Recognizing a helical face of a spore coat protein

A single tyrosine stands among methionine, leucine and phenylalanine side chains on a helical face of the spore coat protein from Aneurinibacillus. Histidines and acidic residues share this face, and a 67-residue minibinder meets it chiefly with its first and third helices.

Target sequence: MPVTDKQIAEELLAHEKMMVMAYAQTITETSCPELSQGFQQLLNHSIQNVAEVAQVMTASGWTAPRYALPDEIGQVATQASQANRNLQQVVTAWQAAEASSAHTEAKQQAGQ

Starting binder: MSLREIMARELREAGEVVSGISGASDRLRRVVEEAEEAFSSADSDSELLEVLTEVEVSFISYWRASR

The predicted pose of the binder on its target:
Amino acid sequence: MPVTDKQIAEELLAHEKMMVMAYAQTITETSCPELSQGFQQLLNHSIQNVAEVAQVMTASGWTAPRYALPDEIGQVATQASQANRNLQQVVTAWQAAEASSAHTEAKQQAGQ
Amino acid sequence: MSLREIMARELREAGEVVSGISGASDRLRRVVEEAEEAFSSADSDSELLEVLTEVEVSFISYWRASR
Repeated sequence: MPVTDKQIAEELLAHEKMMVMAYAQTITETSCPELSQGFQQLLNHSIQNVAEVAQVMTASGWTAPRYALPDEIGQVATQASQANRNLQQVVTAWQAAEASSAHTEAKQQAGQ
Repeated sequence: MSLREIMARELREAGEVVSGISGASDRLRRVVEEAEEAFSSADSDSELLEVLTEVEVSFISYWRASR
């Protein structure tokens, strides 16, 4: 396997992980619903691309056990925690919107 | 599926997202169009990654300028 292809795969994987975090942060900072939905789609695509690039690396035999340096682990863990909290907010809002469509009358009765 | 195919799909999907945003600026549409042209002209996977990175940075920069 060409070393250049492996390097590109490693860079693309790192890039997609960074974009997951950047899109999630951007989603939590926008008040425009249409932009938020667009960035949510880009976020989902980046998550899928992480998985697919990893599959290419596995199929190509490039996935020797990889240990991140301790500093990389700390940075990724911090960024992943922030992204996860933001994603949980997005998922919760989406679930609430679905529940509101079906549950608005029951909520009014309970609250009033 | 190859790395090139993954990157090409990602660029196409980015264009679809921009097209679906009501009132998306002409600037975002031009960024995608220029990237698609650069992508088709690129001769190496490294050039493809650079094009893709620039598109994605431009999207986030647009958001920050418009927020």

The structures and outcomes here are computed rather than measured, and reflect how a model rates each interface. Each step mutates the binder and is compared with the best design so far, initially the starting sequence.

The first step, I6M, is predicted to impair binding and is dropped. In helix 1, the binder's I6 packs against target N49, E52 and V53, whereas the methionine variant has no reliably placed complex. A compact, branched side chain may suit this patch better than a flexible one, but there are no trustworthy new contacts to confirm it.

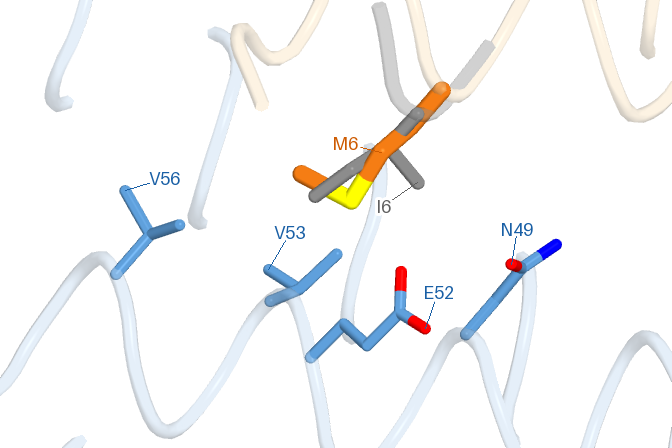
Binder I6M beside target N49, E52, V53 and V56, with the old side chain gray, the new one orange and the target blue, as in all close-ups. Only one of the repeated predictions is pictured each time, with dashes for its possible hydrogen bonds; some don't hold up in repeat predictions, and the text doesn't count them.

A14V, further along helix 1, scores above the starting design and is carried forward. The alanine only grazes target L42, while the valine lightly touches both L42 and Y23. Elsewhere, binder E13 gains a hydrogen bond to target H45, and binder F59 settles against target F39. The extra nonpolar bulk may help seat its neighbors, since its own contacts are slight.

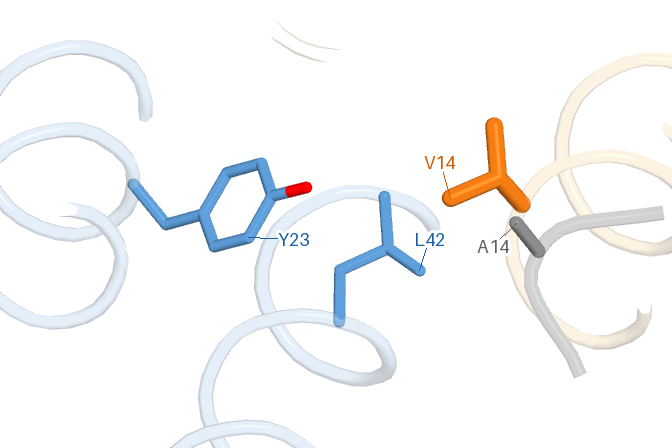
Binder A14V with target Y23 and L42.

S22R leaves the prediction about where it was, so serine stays. This binder loop residue hydrogen-bonds to target E34, including through the backbone, whereas arginine merely brushes it. No salt bridge forms despite the opposite charges, and the lost bonds seem to matter little.

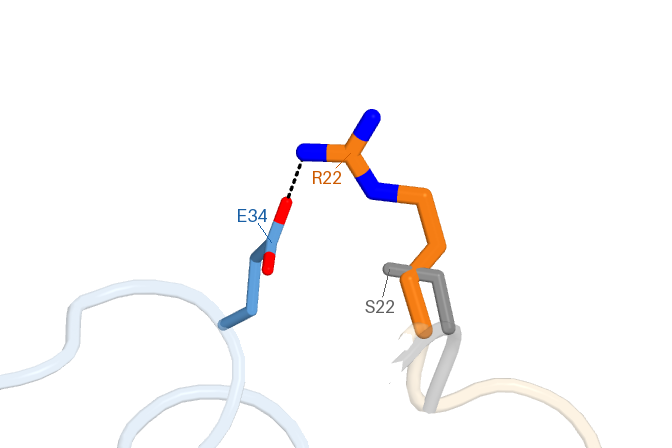
Binder S22R near target E34, with the old binder overlaid on the new pose.

The pair E10Q/E56R scores below the best design so far and is discarded. Binder E10 hydrogen-bonds to target H15 and N49 but lies near the like charge of target E16. Glutamine bonds to E16 instead and just packs on N49. In helix 3, arginine at binder position 56 trades a hydrogen bond to H15 for a salt bridge with E16, still resting on target M19. The charges look better matched, yet both bonds to H15 disappear, along with some packing by binder L3, I6 and L49. Neither mutation can be blamed alone.

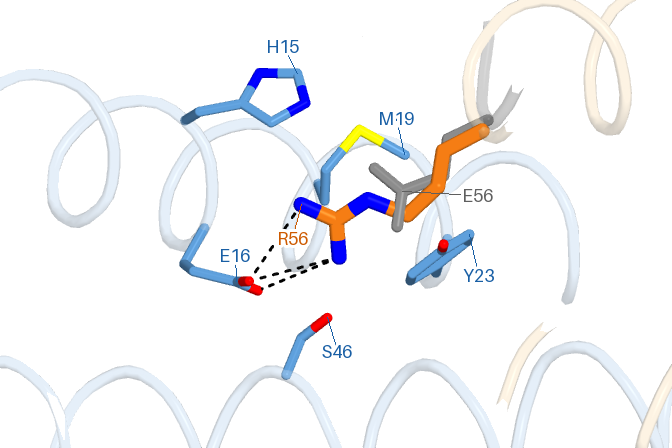
The binder's E56R mutation among target H15, E16, M19, Y23 and S46.

With R9K, the model sees essentially no difference, and arginine is retained. Either residue, on binder helix 1, makes a hydrogen bond to target N49 and a salt bridge with target E52. A long, positively charged side chain appears sufficient for both jobs.

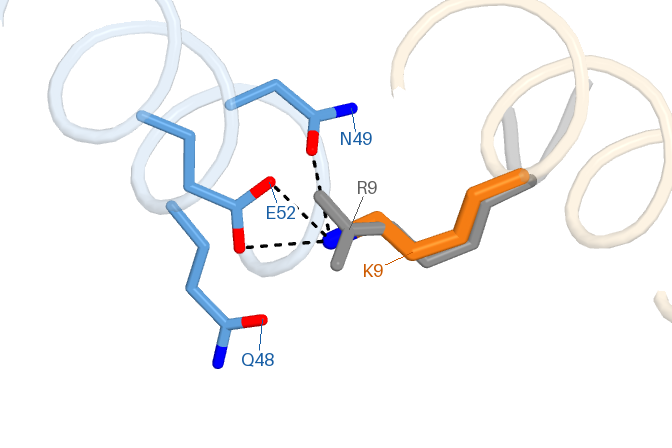
Binder R9K with target Q48, N49 and E52.

G20H scores about level with the best design so far and is not adopted. At the end of binder helix 1, glycine and histidine alike make only glancing contact with target E34, so the added ring finds little to engage.

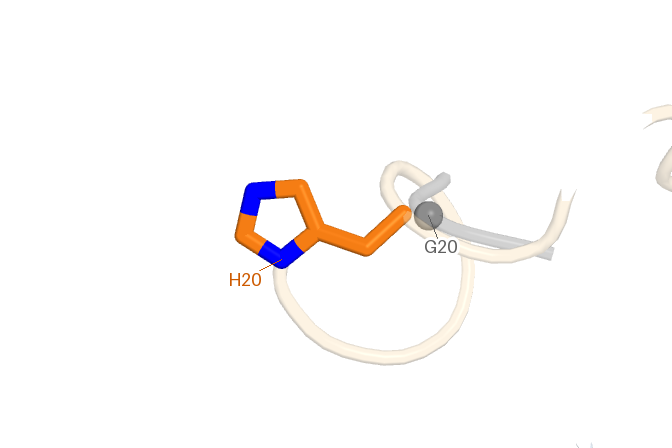
Binder G20H, with no target residue near enough to be drawn.

V17F/E56T is predicted to improve binding, and both mutations are kept. In helix 1, binder V17 packs on target G38 and L42, and phenylalanine extends this to target F39. A glycine leaves room on a helix surface, which plausibly suits a broad ring. In helix 3, threonine replaces the glutamate's hydrogen bond to target H15 with packing, and keeps target M19.

The pose also shifts. Binder L52 takes over from binder L49 against H15, and binder I60 gains target M19 and A22, while binder L3 leaves target I8 and binder S22 loses its backbone bond to target E34. The predicted gain belongs to the pair and its new pose.

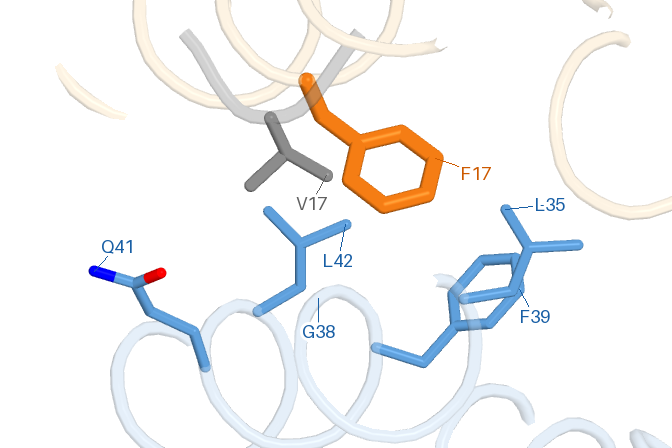
The binder's V17F mutation with target L35, G38, F39, Q41 and L42.

I21S makes the binder more likely to bind, by the model, and joins the best design so far. The isoleucine, in the loop after helix 1, packs against target L35, which serine scarcely reaches. The contacts do not explain why less packing should help. A small polar residue may simply suit the loop better.

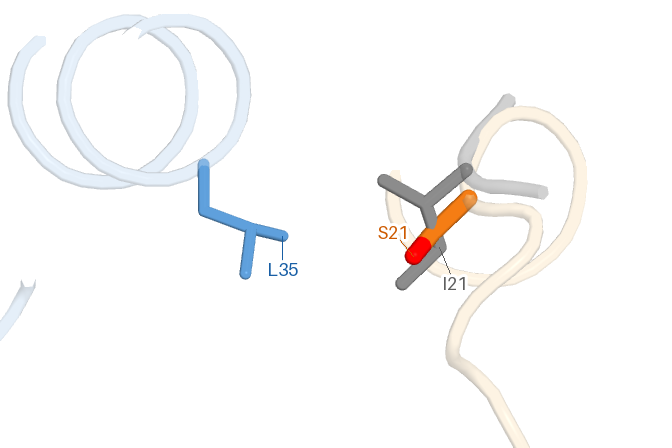
Binder I21S beside target L35.

I60H scores far below the best design so far and is rejected. From helix 3, binder I60 lies on target M19, A22 and Y23. Histidine stays on A22 and hydrogen-bonds to its backbone and to target T26, but gives up M19 and Y23. Binder R64 and R67 also lose their salt bridges with target E29. The new hydrogen bonds seem a poor exchange for covering a nonpolar patch.

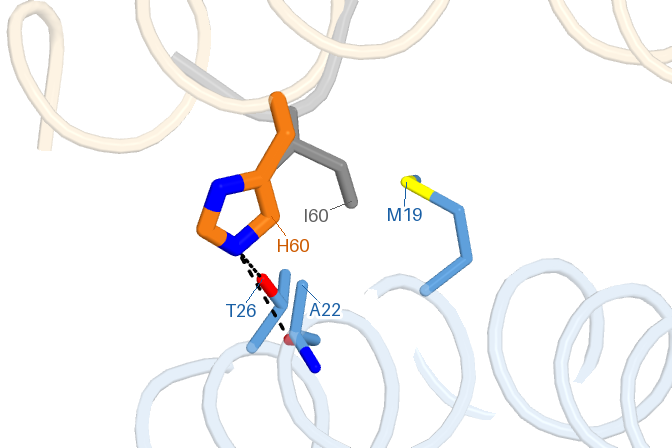
Binder I60H with target M19, A22 and T26, the old binder superimposed on the new pose.

D45N brings no appreciable change in the prediction and is left out. Binder D45, in helix 3, packs on target I8 close to the like charge of target D5. Asparagine keeps the packing and hydrogen-bonds to D5. Meanwhile binder L49 gains I8, and binder L3 loses target L12. Relieving a repulsion may be worth little at the edge of the site, where water can screen it.

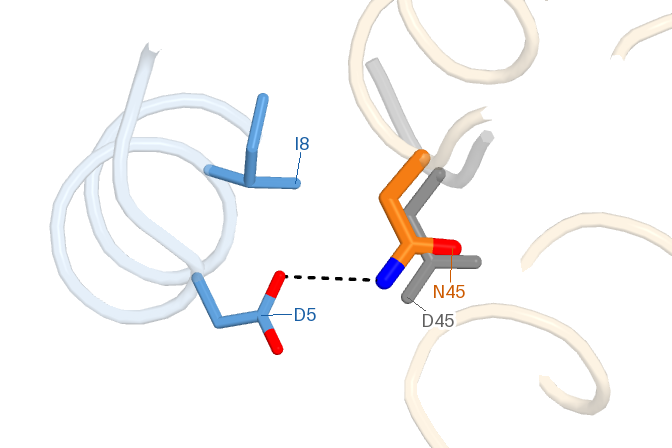
Binder D45N with target D5 and I8.

Shortening a side chain with E10D is predicted to weaken binding, so glutamate remains. In the current pose, binder E10 hydrogen-bonds to target H15. Aspartate bonds to target N49 instead and is still close to the negative charge of target E16. It apparently keeps the drawback of the acid without the reach to the histidine.

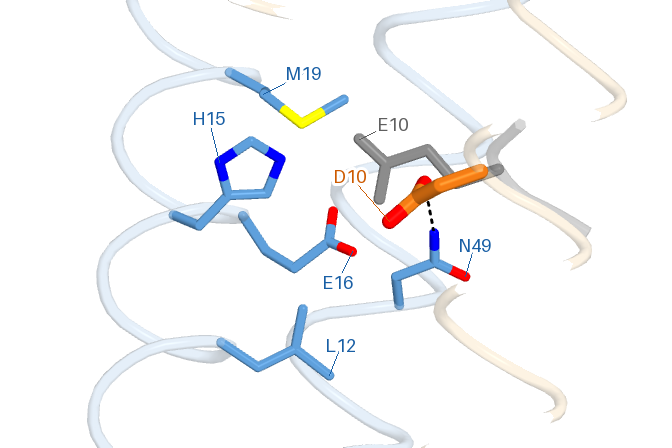
Binder E10D among target L12, H15, E16, M19 and N49.

Combined as D45N/I60H, two earlier mutations score far below the best design so far, and neither is kept. Binder N45 again bonds to target D5, while binder H60 again bonds to target A22 and T26 at the expense of packing on M19 and Y23. Since D45N alone is neutral and I60H alone is very costly, the histidine is the likely cause. The salt bridges to target E29 are not among the losses this time, which points to the missing nonpolar contact as the shared problem.

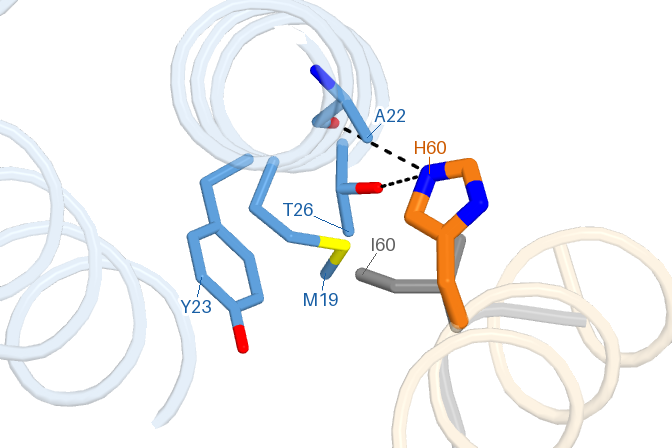
The binder's I60H mutation with target M19, A22, Y23 and T26.

E10L leaves the design less likely to bind, by the model, and is set aside. Leucine removes the charge near target E16 and packs on E16 and M19, but cannot hydrogen-bond to target H15. Nearby packing rearranges, with binder T53 replacing binder T56 against H15, and binder R27 picks up target W94. Glutamine, aspartate and leucine at binder position 10 all lack the bond to H15, suggesting that it outweighs the nearby like charge.

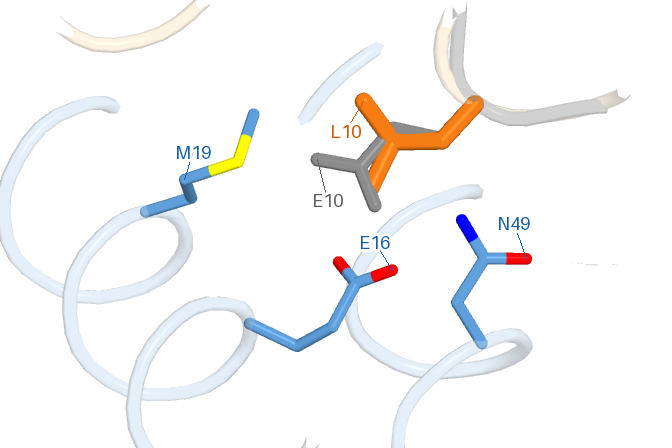
Binder E10L with target E16, M19 and N49, the old binder overlaid on the new pose.

F17M scores below the best design so far and goes no further. Methionine touches the same target residues as the binder's phenylalanine, namely G38, F39 and L42. The difference may lie in the quality of the fit, as a rigid, flat ring can cover this surface more fully than a flexible chain.

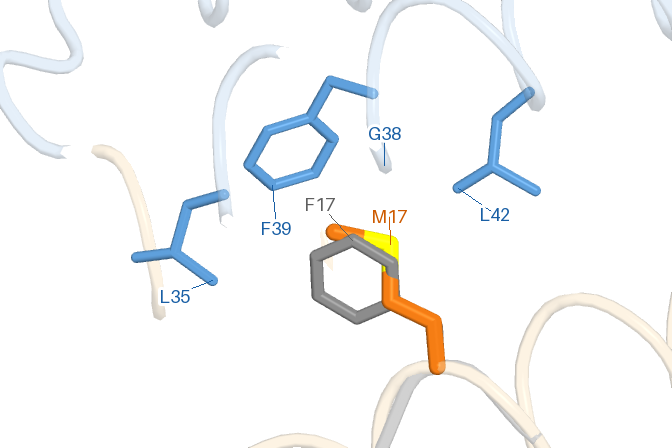
Binder F17M against target L35, G38, F39 and L42.

I6R is predicted to impair binding severely, and isoleucine stays. Arginine might seem a natural partner for target E52, but the model finds no dependable pose for this variant. As with methionine, a long, flexible side chain replaces the branched one that packs on target N49, E52 and V53. The shared result suggests a need for compact shape, though the details remain uncertain.

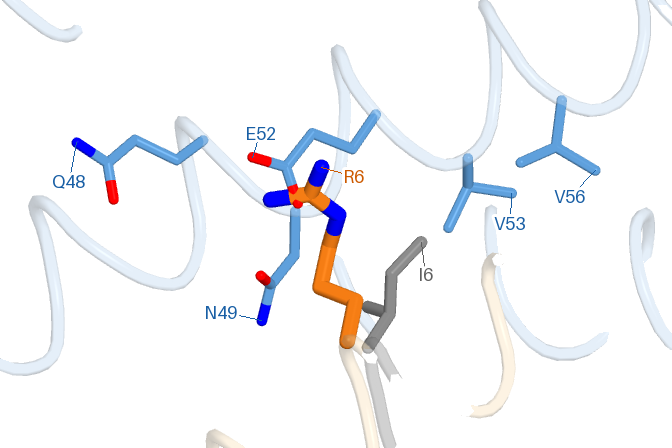
Binder I6R with target Q48, N49, E52, V53 and V56, the variant placed onto the earlier design's pose.

F17L falls far below the best design so far in score and is also rejected. Leucine still contacts target G38, F39 and L42, but binder F59 loses its packing on target Y23. Both aliphatic replacements for binder F17 fare worse in the model, so hydrophobicity alone seems insufficient. The ring's size and shape probably matter, supporting a role for V17F in the earlier paired gain.

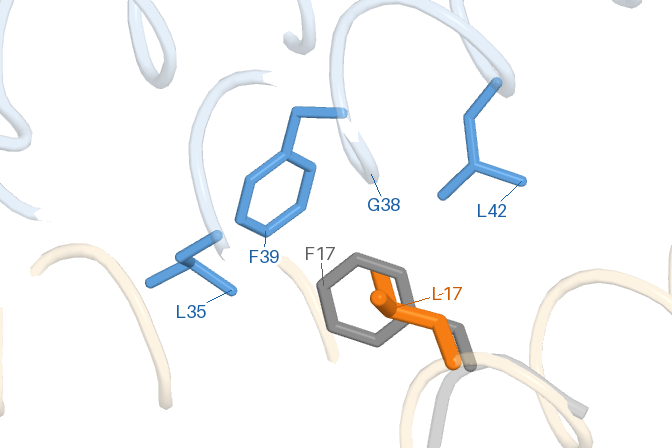
Binder F17L against target L35, G38, F39 and L42.

For E13D, the prediction is practically unchanged, and glutamate is kept. Both acids, on binder helix 1, pack against target H45 and hydrogen-bond to it. Unlike binder position 10, this one evidently lies close enough to its histidine for the shorter side chain to serve.

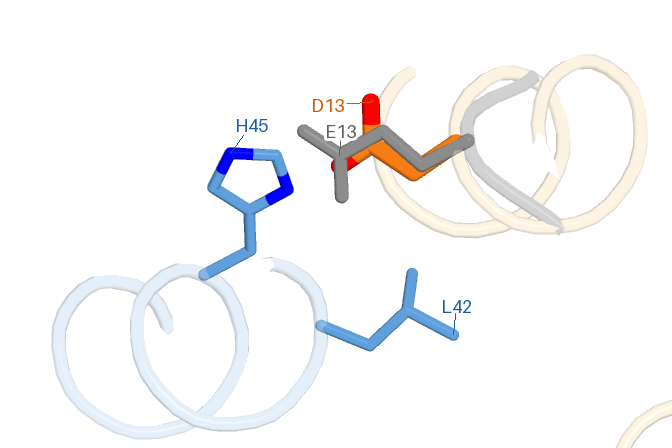
Binder E13D with target L42 and H45.

E10D/E13N scores below the best design so far and is not taken up. Binder D10 loses the bond to target H15 while staying near target E16, and binder N13 packs on target H45 without bonding to it. Binder T56 now hydrogen-bonds to H15, but binder I60 slips off target A22. E10D is unfavorable by itself, so the effect of the asparagine cannot be separated out.

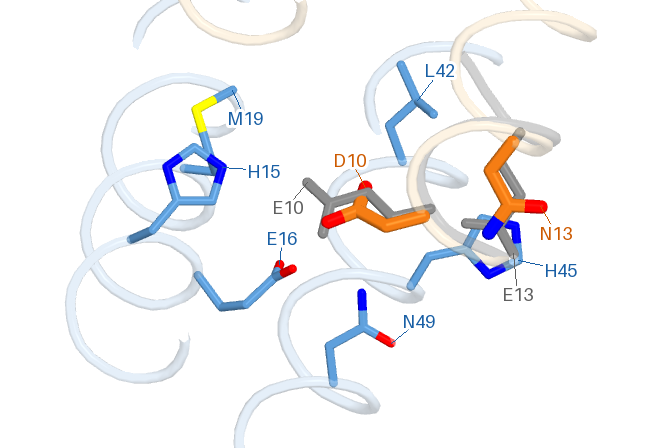
Binder E10D/E13N with target H15, E16, M19, L42, H45 and N49.

W63E is predicted to impair binding, and tryptophan is retained. Late in helix 3, binder W63 covers target L35 and F39. Glutamate keeps only F39, and binder R67 loses its salt bridge with target E29. A smaller, charged side chain is probably a poor cover for this nonpolar surface.

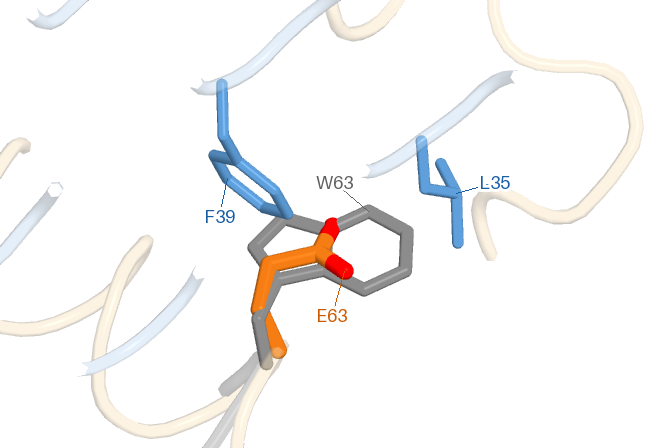
Binder W63E with target L35 and F39.

The best design overall carries A14V/V17F/I21S/E56T. It scores far above the start, and its interface is predicted with confidence.

Final binder: MSLREIMARELREVGEFVSGSSGASDRLRRVVEEAEEAFSSADSDSELLEVLTEVTVSFISYWRASR

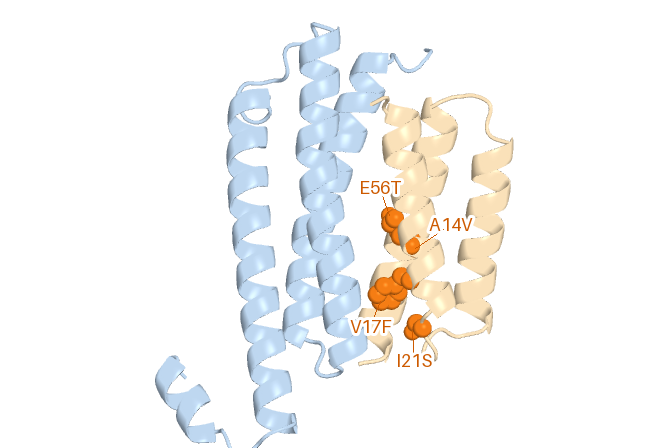
The final complex, with the target pale blue, the binder pale orange and the side chains that differ from the start as orange spheres.

On this target, the predictions favor well-fitted nonpolar side chains at a few binder positions. Position 17 does best with an aromatic ring over target G38, F39 and L42, and position 60 with isoleucine over target M19, A22 and Y23. Isoleucine also suits position 6, against target N49, E52 and V53, and tryptophan suits position 63, over target L35 and F39. Valine at 14 and serine at 21 are preferred despite their light contacts, while threonine at 56 is supported only together with F17.

Among polar contacts, the model favors a glutamate at binder position 10 that reaches target H15. It accepts arginine or lysine at 9, facing target E52, and either acid at 13, facing target H45, and is indifferent to the changes tried at 20, 22 and 45. The predictions argue against long, flexible residues at 6, aliphatic substitutes at 17, and polar or charged replacements at 60 and 63. They give no reward for removing a like-charge contact when a hydrogen bond to target H15 is lost with it.